Walking a minibinder across the surface of TsaE from Actinomycetota

The target is the tRNA threonylcarbamoyladenosine biosynthesis protein TsaE, and the binder is a minibinder of 67 residues. The structures here are computer models, and the binding effects were computed by scoring those modelled interfaces; nothing was measured.

Target sequence: MGRCNWHHWLRNCVWNRSSCISEISVIDLQSRSISDTHAIAGAIAAVVRPRDVIVLAGEMGAGKTAFTVGFTRALGVSEDDQVSSPTFTLVHSYNSGRIPVLHADLYRLNSLSEVADLGLREQVDLGAVALIEWGDVASEVIGDALTIELRHDDDDDDARDITISVEGHGWDSRWDKLRESLRQWSTQ
Starting binder sequence: QRRLTPEEKALREVRQLAEEYRARGVELEFALALLRGRLRHPRRFRRFSPEEKEDLVRRFEEFLAAQ

In silico complex, binder last:
């Protein structure tokens, strides 16, 4: 019930549960080509589990579609399934791979009830992996997630700076394996 | 032209988001959740303390209320 002090409620509900207390694990990478972005996505797909939520952040043209293609192909989704951003349809499902993928785009939504109406949580609970574009999100909206931000490089039009992060402990058992598999693209 | 400080860049971004969300009719609770998700970014806002992030939230609310 967040009604004593609106600013106090927001600070205590968000920062105490997520940002102010939780540890954040981070991997910084650079992709120099669409092929690199596909391979990075494949490394993440190799360690993904049913019920994982993955958030794709980044401006238009930053490589979110290339990442999605690499990710879904690494899970065995058929090349005949046309992977595309679901911006206008809101949700696509890809069911031909080893784990069902819910591919969603939240950019055009305006309310928590619209997000709830997509049924993403229910499908994730049934074993799907959610891959969510434009989900720069508090845990109250989508839940805990692995976040992948793609950014254009200021000095190289073909390069993308990629930050992979997770708050909390949901990836602890697989984080070191993921980091090692990504080492060739690491900027650290 | 003068370069913006990190604080000035953050405030500009927060203002632009508020203007966009107001124009789209984003509900206040959802707009605040989206802002907080953005403020948790591991690089872009990591330099800001919890108190500074709270000030950005307060400014965002002011921008949303602006007509």
């Amino acid at each position: 019930m967040g009604r004593c002090n609106w600013h106090h409620w927001l600070r205590n509900c968000v920062w105490n549960r997520s940002s102010c207390i939780s540890e954040i694990s981070v991997i910084d990478l650079q992709s120099r080509s669409i092929s690199d972005t596909h391979a990075i996505a494949g490394a993440i797909a190799a360690v993904v589990r049913p019920r994982d939520v993955i958030v794709l952040a980044g401006e238009m043209g930053a490589g979110k579609t290339a990442f999605t293609v690499g990710f879904t192909r690494a899970l065995g989704v058929s090349e005949d399934d046309q992977v595309s951003s679901p911006t206008f349809t809101l949700v696509h499902s890809y069911n031909s791979g080893r784990i069902p993928v819910l591919h969603a785009d939240l950019y055009r939504l305006n309310s928590l009830s619209e997000v709830a109406d997509l049924g993403l949580r229910e499908q994730v609970d049934l074993g799907a992996v959610a891959l969510i574009e434009w989900g720069d999100v508090a845990s109250e909206v989508i839940g805990d997630a692995l976040t992948i931000e793609l950014r254009h490089d200021d000095d190289d039009d073909d390069a993308r700076d990629i930050t992979i992060s997770v708050e909390g402990h949901g990836w602890d058992s697989r984080w070191d394996k993921l980091r090692e598999s990504l080492r060739q693209w690491s900027t650290q | 032209q003068r370069r913006l400080t990190p604080e000035e860049k953050a405030l500009r971004e927060v203002r632009q988001l508020a203007e966009e969300y107001r124009a789209r009719g984003v509900e206040l609770e959802f707009a605040l959740a989206l802002l907080r998700g953005r403020l948790r970014h591991p690089r872009r806002f990591r330099r800001f303390s919890p108190e500074e992030k709270e000030d950005l939230v307060r400014r965002f609310e002011e921008f949303l209320a602006a007509q």

The site poses a mixed chemical problem. One side is a target loop, Tyr107 to Ser111, with exposed backbone groups that want hydrogen-bonding partners. It runs into a helix whose Leu112 and Val115 offer a greasy surface. The other side is rich in acids: Asp28, Asp136, Glu140, Glu149 and Glu167. A binder must therefore satisfy polar backbone, cover a hydrophobic patch and answer negative charge, all with one small surface.

In the starting design, binder Arg24, at the end of helix 1, hydrogen-bonded to the target loop, while Phe30 on helix 2 covered the hydrophobic patch. Arg40, His41 and Arg43, at and just beyond the far end of helix 2, faced the acids. This design was the first incumbent, the design each new trial had to beat.

1. The first trial combined R24L, at the end of helix 1, with E61I on helix 3. Together they were predicted to impair binding severely, and the incumbent stayed. Arg24 had used its side chain to hydrogen-bond to the backbone of target Tyr107 and Leu109 and to Asn110, and its own backbone also bonded to Asn110. Glu61 had no steady contact with the target. The model could not place the variant reliably, so its new contacts cannot be read. A likely reason is that leucine cannot form arginine's side-chain hydrogen bonds, though the pair was not separated.

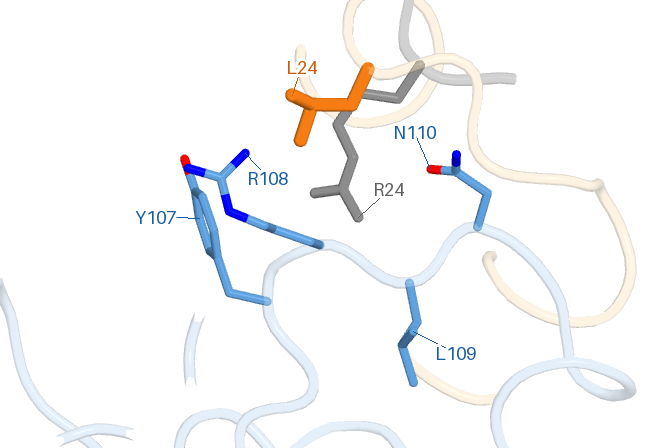
The R24L substitution near target residues Tyr107, Arg108, Leu109 and Asn110, with the old side chain in gray, the new one in orange and the target's residues in blue. Throughout, dashed lines are the polar contacts of just the one model drawn; the description keeps to bonds found in a majority of the models.

2. Next came R24G with R40P, the latter on helix 2. The modelled interface deteriorated greatly, and neither change was kept. Arg24 had held the target loop as before, and Arg40 had formed a salt bridge with target Glu167. Again the variant had no dependable placement. Glycine has no side chain to hydrogen-bond with and proline has no charge to offer Glu167, so both losses may have mattered; this trial could not apportion them.

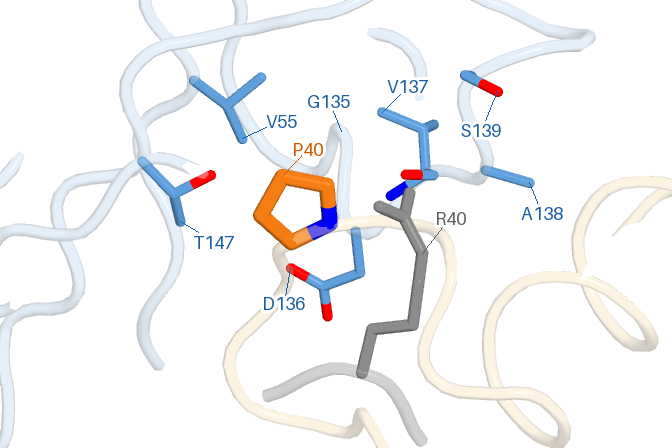
The R40P substitution, laid onto the earlier design's pose, near target residues Asp136, Val137, Ser139 and Thr147.

3. The third trial altered two neighbors on helix 2, E29F and F30N. Binding was predicted to be much weaker, and the incumbent remained. Glu29 had rested against target Leu112, while Phe30 had covered Leu109, Asn110, Ser111, Leu112 and Val115. No trustworthy pose emerged for the pair. Replacing a large aromatic ring with small, polar asparagine probably left the hydrophobic patch poorly covered, but the new phenylalanine at position 29 could also have contributed.

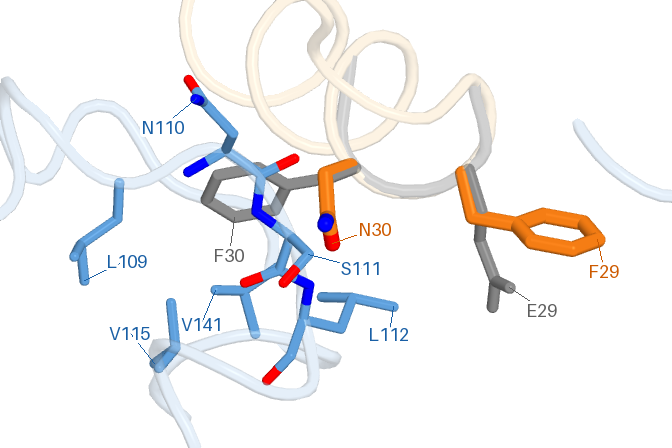
The E29F/F30N pair, laid onto the earlier design's pose, near target residues Leu109, Asn110, Leu112 and Val115.

4. R38Y, on helix 2, was tried with E61V on helix 3. The pair was predicted to weaken binding, and it was dropped. Arg38 had made only a marginal contact with target Asp136, and Glu61 had no steady one. Since the variant's pose was uncertain, the contacts do not explain the result. One possibility is that tyrosine gave up a positive charge near an acid.

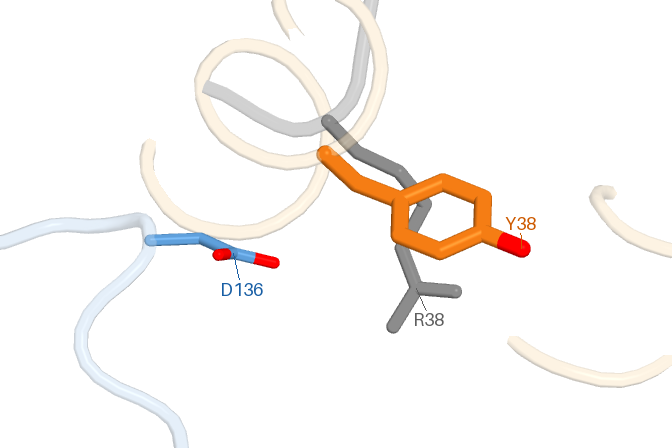
The R38Y substitution beside target Asp136.

5. E29M was tested alone. The modelled interface was essentially unchanged, so the incumbent was retained. Glu29 had sat against target Leu112; Met29 only grazed it, while binder Leu34 gained a contact with target Trp134. That gain may have offset the loss.

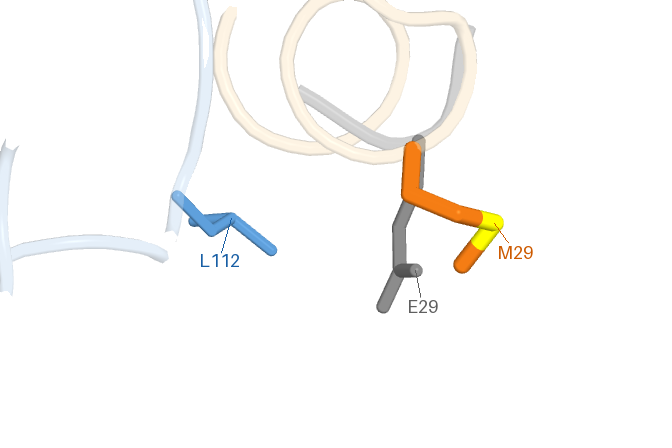
The E29M substitution beside target Leu112.

6. R40P returned, this time by itself. It was predicted to impair binding, and the incumbent stood. The salt bridge from Arg40 to target Glu167 was the contact at stake, and the model again gave no reliable position for the variant. Proline's lack of charge is a plausible cause. On its own the substitution was harmful, but less so than when paired with R24G.

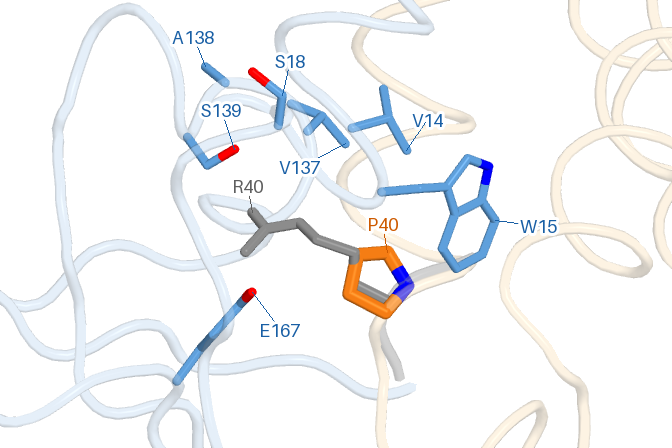
The R40P substitution near target residues Val137, Ser139 and Glu167.

7. F30T on helix 2 was joined by R43A in the following loop. Binding was predicted to be about the same, and the incumbent was kept. Thr30 hydrogen-bonded through its side chain to the backbone of target Asn110 and Leu112, but no longer touched Leu109 or Val115. Ala43 lost Arg43's salt bridge to Asp28 and lay against Arg151 and Thr163 instead. The binder also shifted, with Glu20 hydrogen-bonding to Tyr107, Ala33 meeting Leu112 and His41 meeting Thr147. These gains may have balanced the losses, so neither substitution can be judged alone.

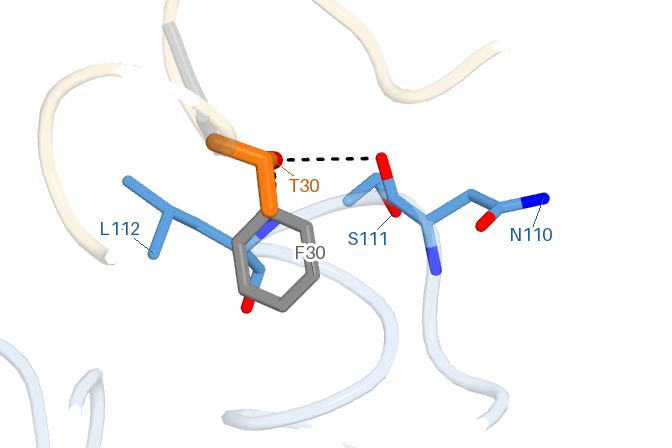
The F30T substitution near target residues Asn110, Ser111 and Leu112, with the old binder laid onto the new pose.

8. The eighth trial placed E29D and L34S on helix 2. Together they were predicted to improve binding by a large margin, and this double variant became the incumbent. Asp29 kept the contact with target Leu112. Ser34 exchanged Leu34's packing against Val137 for a slight touch on Val137 and Asp136. Elsewhere, Glu20 hydrogen-bonded to Tyr107 and Arg38 now lay against Asp136. These modest gains do not fully explain so large a change, and the two substitutions were never separated.

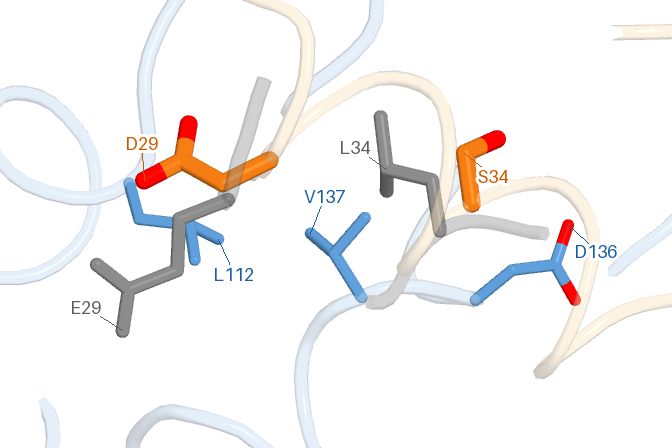
The E29D/L34S pair near target residues Leu112, Asp136 and Val137.

9. Two changes at the end of helix 2 followed, R40K and H41K. The modelled interface neither improved nor deteriorated clearly, so both were set aside. In the incumbent, Arg40 only brushed target Ser139 and Glu167, while His41 hydrogen-bonded to Asp136 and Glu149. Lys40 instead formed a salt bridge with Glu140, and Lys41 formed one with Asp136. However, Ala33 lost its contact with Val137, and Arg43 moved close to the like charge of target Arg151. The new charge pairs were probably offset by those costs.

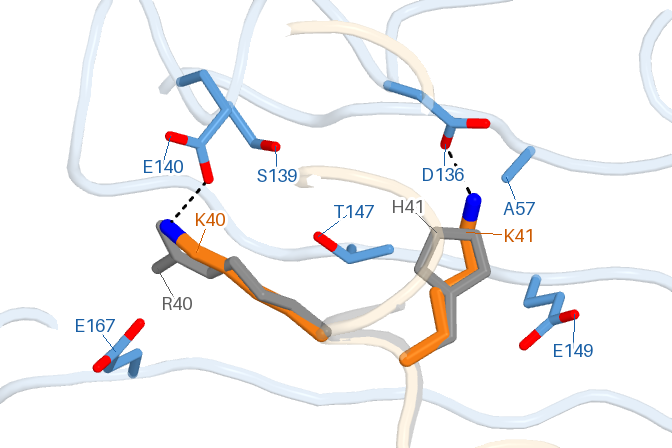
The R40K/H41K pair near target residues Asp136, Glu140, Glu149 and Glu167.

10. R24A was tried alone. It was predicted to weaken binding severely, and the incumbent stayed. Arg24's side chain had hydrogen-bonded to the backbone of target Tyr107 and Leu109 and to Asn110. The variant had no reliable pose. Alanine's side chain cannot make those bonds, which probably explains the loss. Here, at last, position 24 was isolated, and the result supports the suspicion raised in the first two trials.

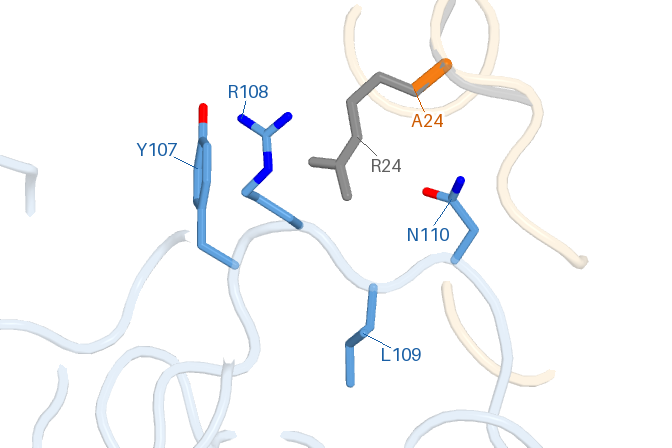
The R24A substitution, laid onto the earlier design's pose, near target residues Tyr107, Arg108, Leu109 and Asn110.

11. E27S, in the loop between helices 1 and 2, was combined with A33R on helix 2. The modelled interface deteriorated greatly, and the pair was rejected. Glu27 had shared a backbone-to-backbone hydrogen bond with target Asn110 and rested against Ser111; Ala33 had fitted against Val137 and Glu140. The variant could not be placed with confidence. Arginine's bulk may have been hard to accommodate where alanine had sat, but the E27S change cannot be ruled out as the cause.

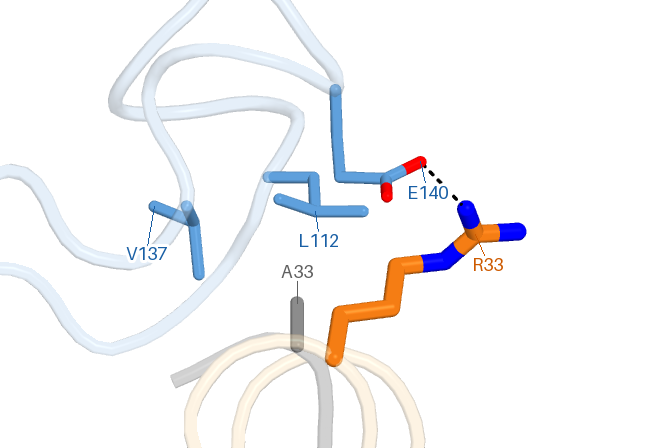
The A33R substitution near target residues Leu112, Val137 and Glu140.

12. R36K on helix 2 was paired with R43L in the loop after it. Binding was predicted to be weaker, and the incumbent held. Arg36 had no steady contact, whereas Lys36 met target Trp9. Leu43 gave up the salt bridge to Asp28 and packed against Val26 and Thr163. The pose shifted, Arg40 gained a salt bridge with Asp144, and Pro42 lost its contact with Val26. With gains and losses mixed, the contacts do not settle which change did the harm.

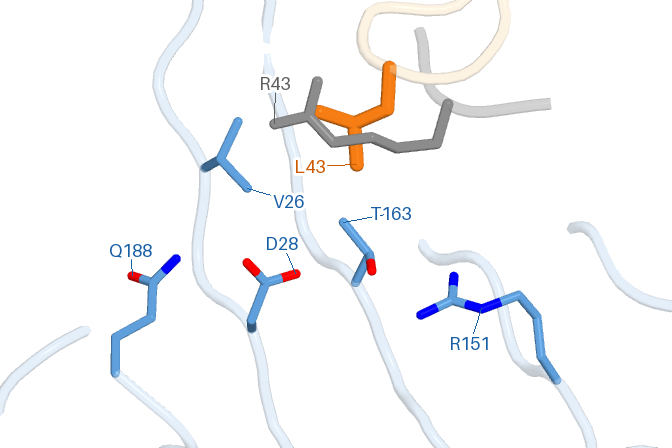
The R43L substitution near target residues Val26, Asp28, Arg151 and Thr163.

13. G25N and V26F changed adjacent residues in the first loop. The pair was predicted to strengthen binding, and both substitutions were carried forward. Residue 25 went from a marginal touch to a backbone hydrogen bond with target Asn110, and Phe26 stayed against Asn110 as Val26 had. As the binder shifted, Arg24 lost its hydrogen bonds to Leu109's backbone and to Asn110's side chain but packed on Tyr107, while Arg40 gained a salt bridge with Asp144. Phenylalanine's larger surface may have helped, though the pair cannot be divided.

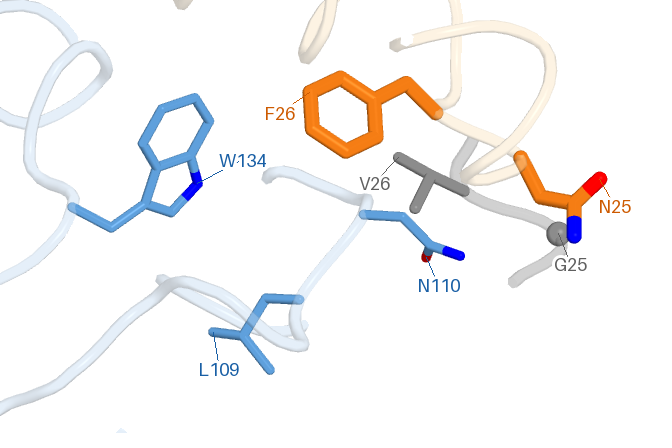
The G25N/V26F pair near target residues Leu109, Asn110 and Trp134.

14. R24P and R40N were introduced together. They were predicted to impair binding severely, and the incumbent remained. Arg24 had still hydrogen-bonded to the backbone of target Tyr107, and Arg40 had reached Ser139, Asp144 and Glu167. No dependable pose was found. Both substitutions removed a positive charge and a long polar side chain, which probably cost contacts at both ends of the interface.

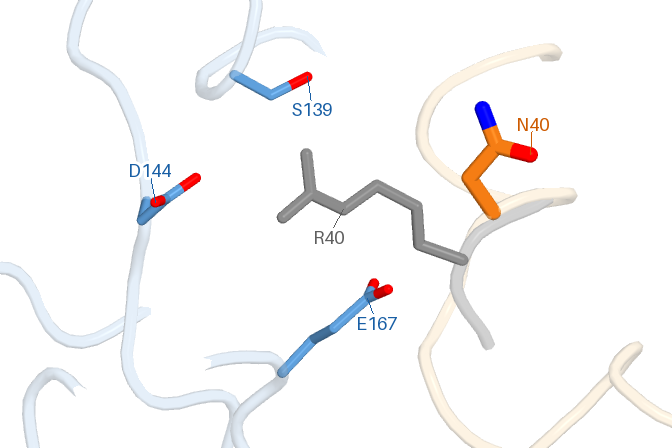
The R40N substitution near target residues Ser139, Asp144 and Glu167.

15. P42H changed a single residue in the loop after helix 2. The modelled interface improved, and the variant became the incumbent. Pro42 had rested against target Val26 and Ser165. His42 hydrogen-bonded to Asp136 and Glu149 and also packed on Ala57 and Glu149. The pose shifted: Arg40 exchanged its salt bridge with Asp144 for one with Glu140, and His41 now hydrogen-bonded to Ser165 and met Val166. A polar ring beside two acids probably suited this spot better than proline.

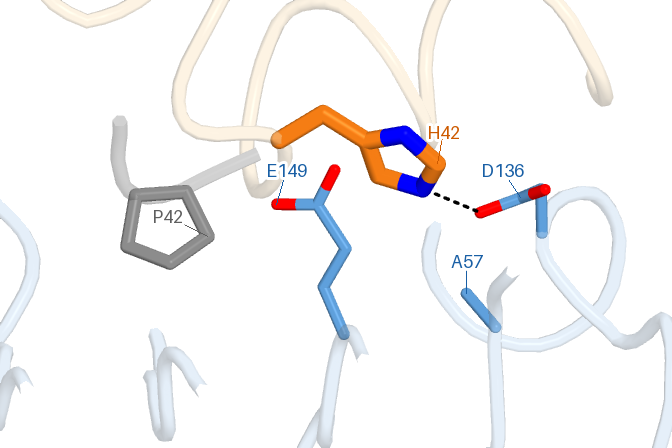
The P42H substitution near target residues Ala57, Asp136 and Glu149, with the old binder laid onto the new pose.

16. D29E on helix 2, which restored the original residue there, was combined with R46I in the loop before helix 3. Binding was predicted to be far weaker, and neither was adopted. Asp29 had packed on target Leu112, and Arg46 had formed a salt bridge with Asp28. The variant's pose was unreliable. Isoleucine cannot pair with an acid, which may account for part of the loss, but the share due to the longer Glu29 is unknown.

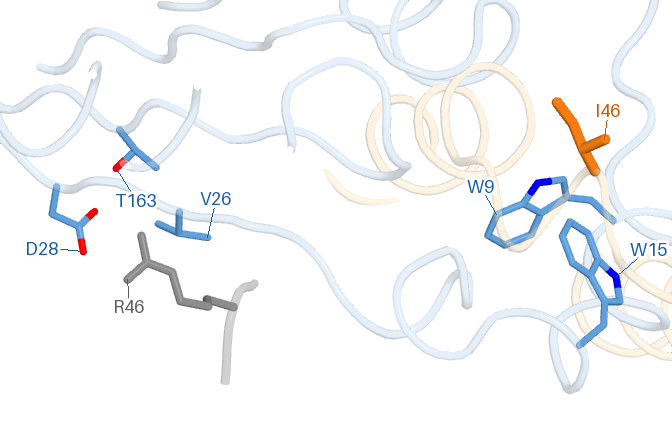
The R46I substitution, laid onto the earlier design's pose, near target residues Trp9, Val26, Asp28 and Thr163.

The overall best was the design from trial 15, carrying G25N/V26F/E29D/L34S/P42H. Its predicted binding was far better than that of the starting design.

Final binder sequence: QRRLTPEEKALREVRQLAEEYRARNFELDFALASLRGRLRHHRRFRRFSPEEKEDLVRRFEEFLAAQ

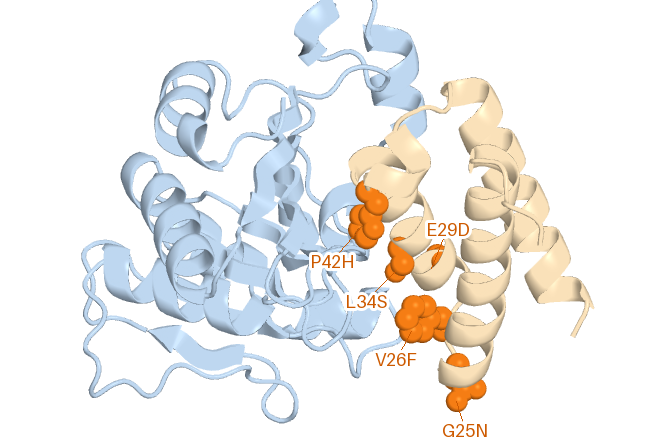
The whole final complex, with the target in pale blue, the binder in pale orange and the side chains that differ from the start as orange spheres.

What this target wants from a binder

The predictions favor a long, hydrogen-bonding arginine at position 24, against the backbone of the target's Tyr107 loop. Leucine, glycine, alanine and proline all went with severe predicted losses there, and alanine did so alone. Beside it, residues 25 to 27 meet Asn110 largely through their backbone; asparagine at 25 and phenylalanine at 26 were favored as a pair.

On helix 2, Phe30 covers the hydrophobic patch around Leu112 and Val115. A large aromatic residue is a sensible choice, but not a proven requirement, since threonine was tolerated alongside R43A. Aspartate at 29 and serine at 34 were favored together, with their separate shares unknown. At 33, a small residue looks safer than arginine, though that test also changed residue 27.

Toward the acids, position 40 favors a positive charge: proline alone was harmful, while lysine was tolerated together with H41K. Histidine at 42 has the clearest support, having improved the prediction by itself. Arg46 can pair with Asp28, and keeping it seems prudent, although its loss was tested only alongside D29E. Position 43 is less clear, because alanine and leucine fared differently in different company.

What to avoid, then, is trading Arg24 for a residue that cannot hydrogen-bond through its side chain, or putting proline at position 40. Changes that strip positive charge facing the acids also deserve caution.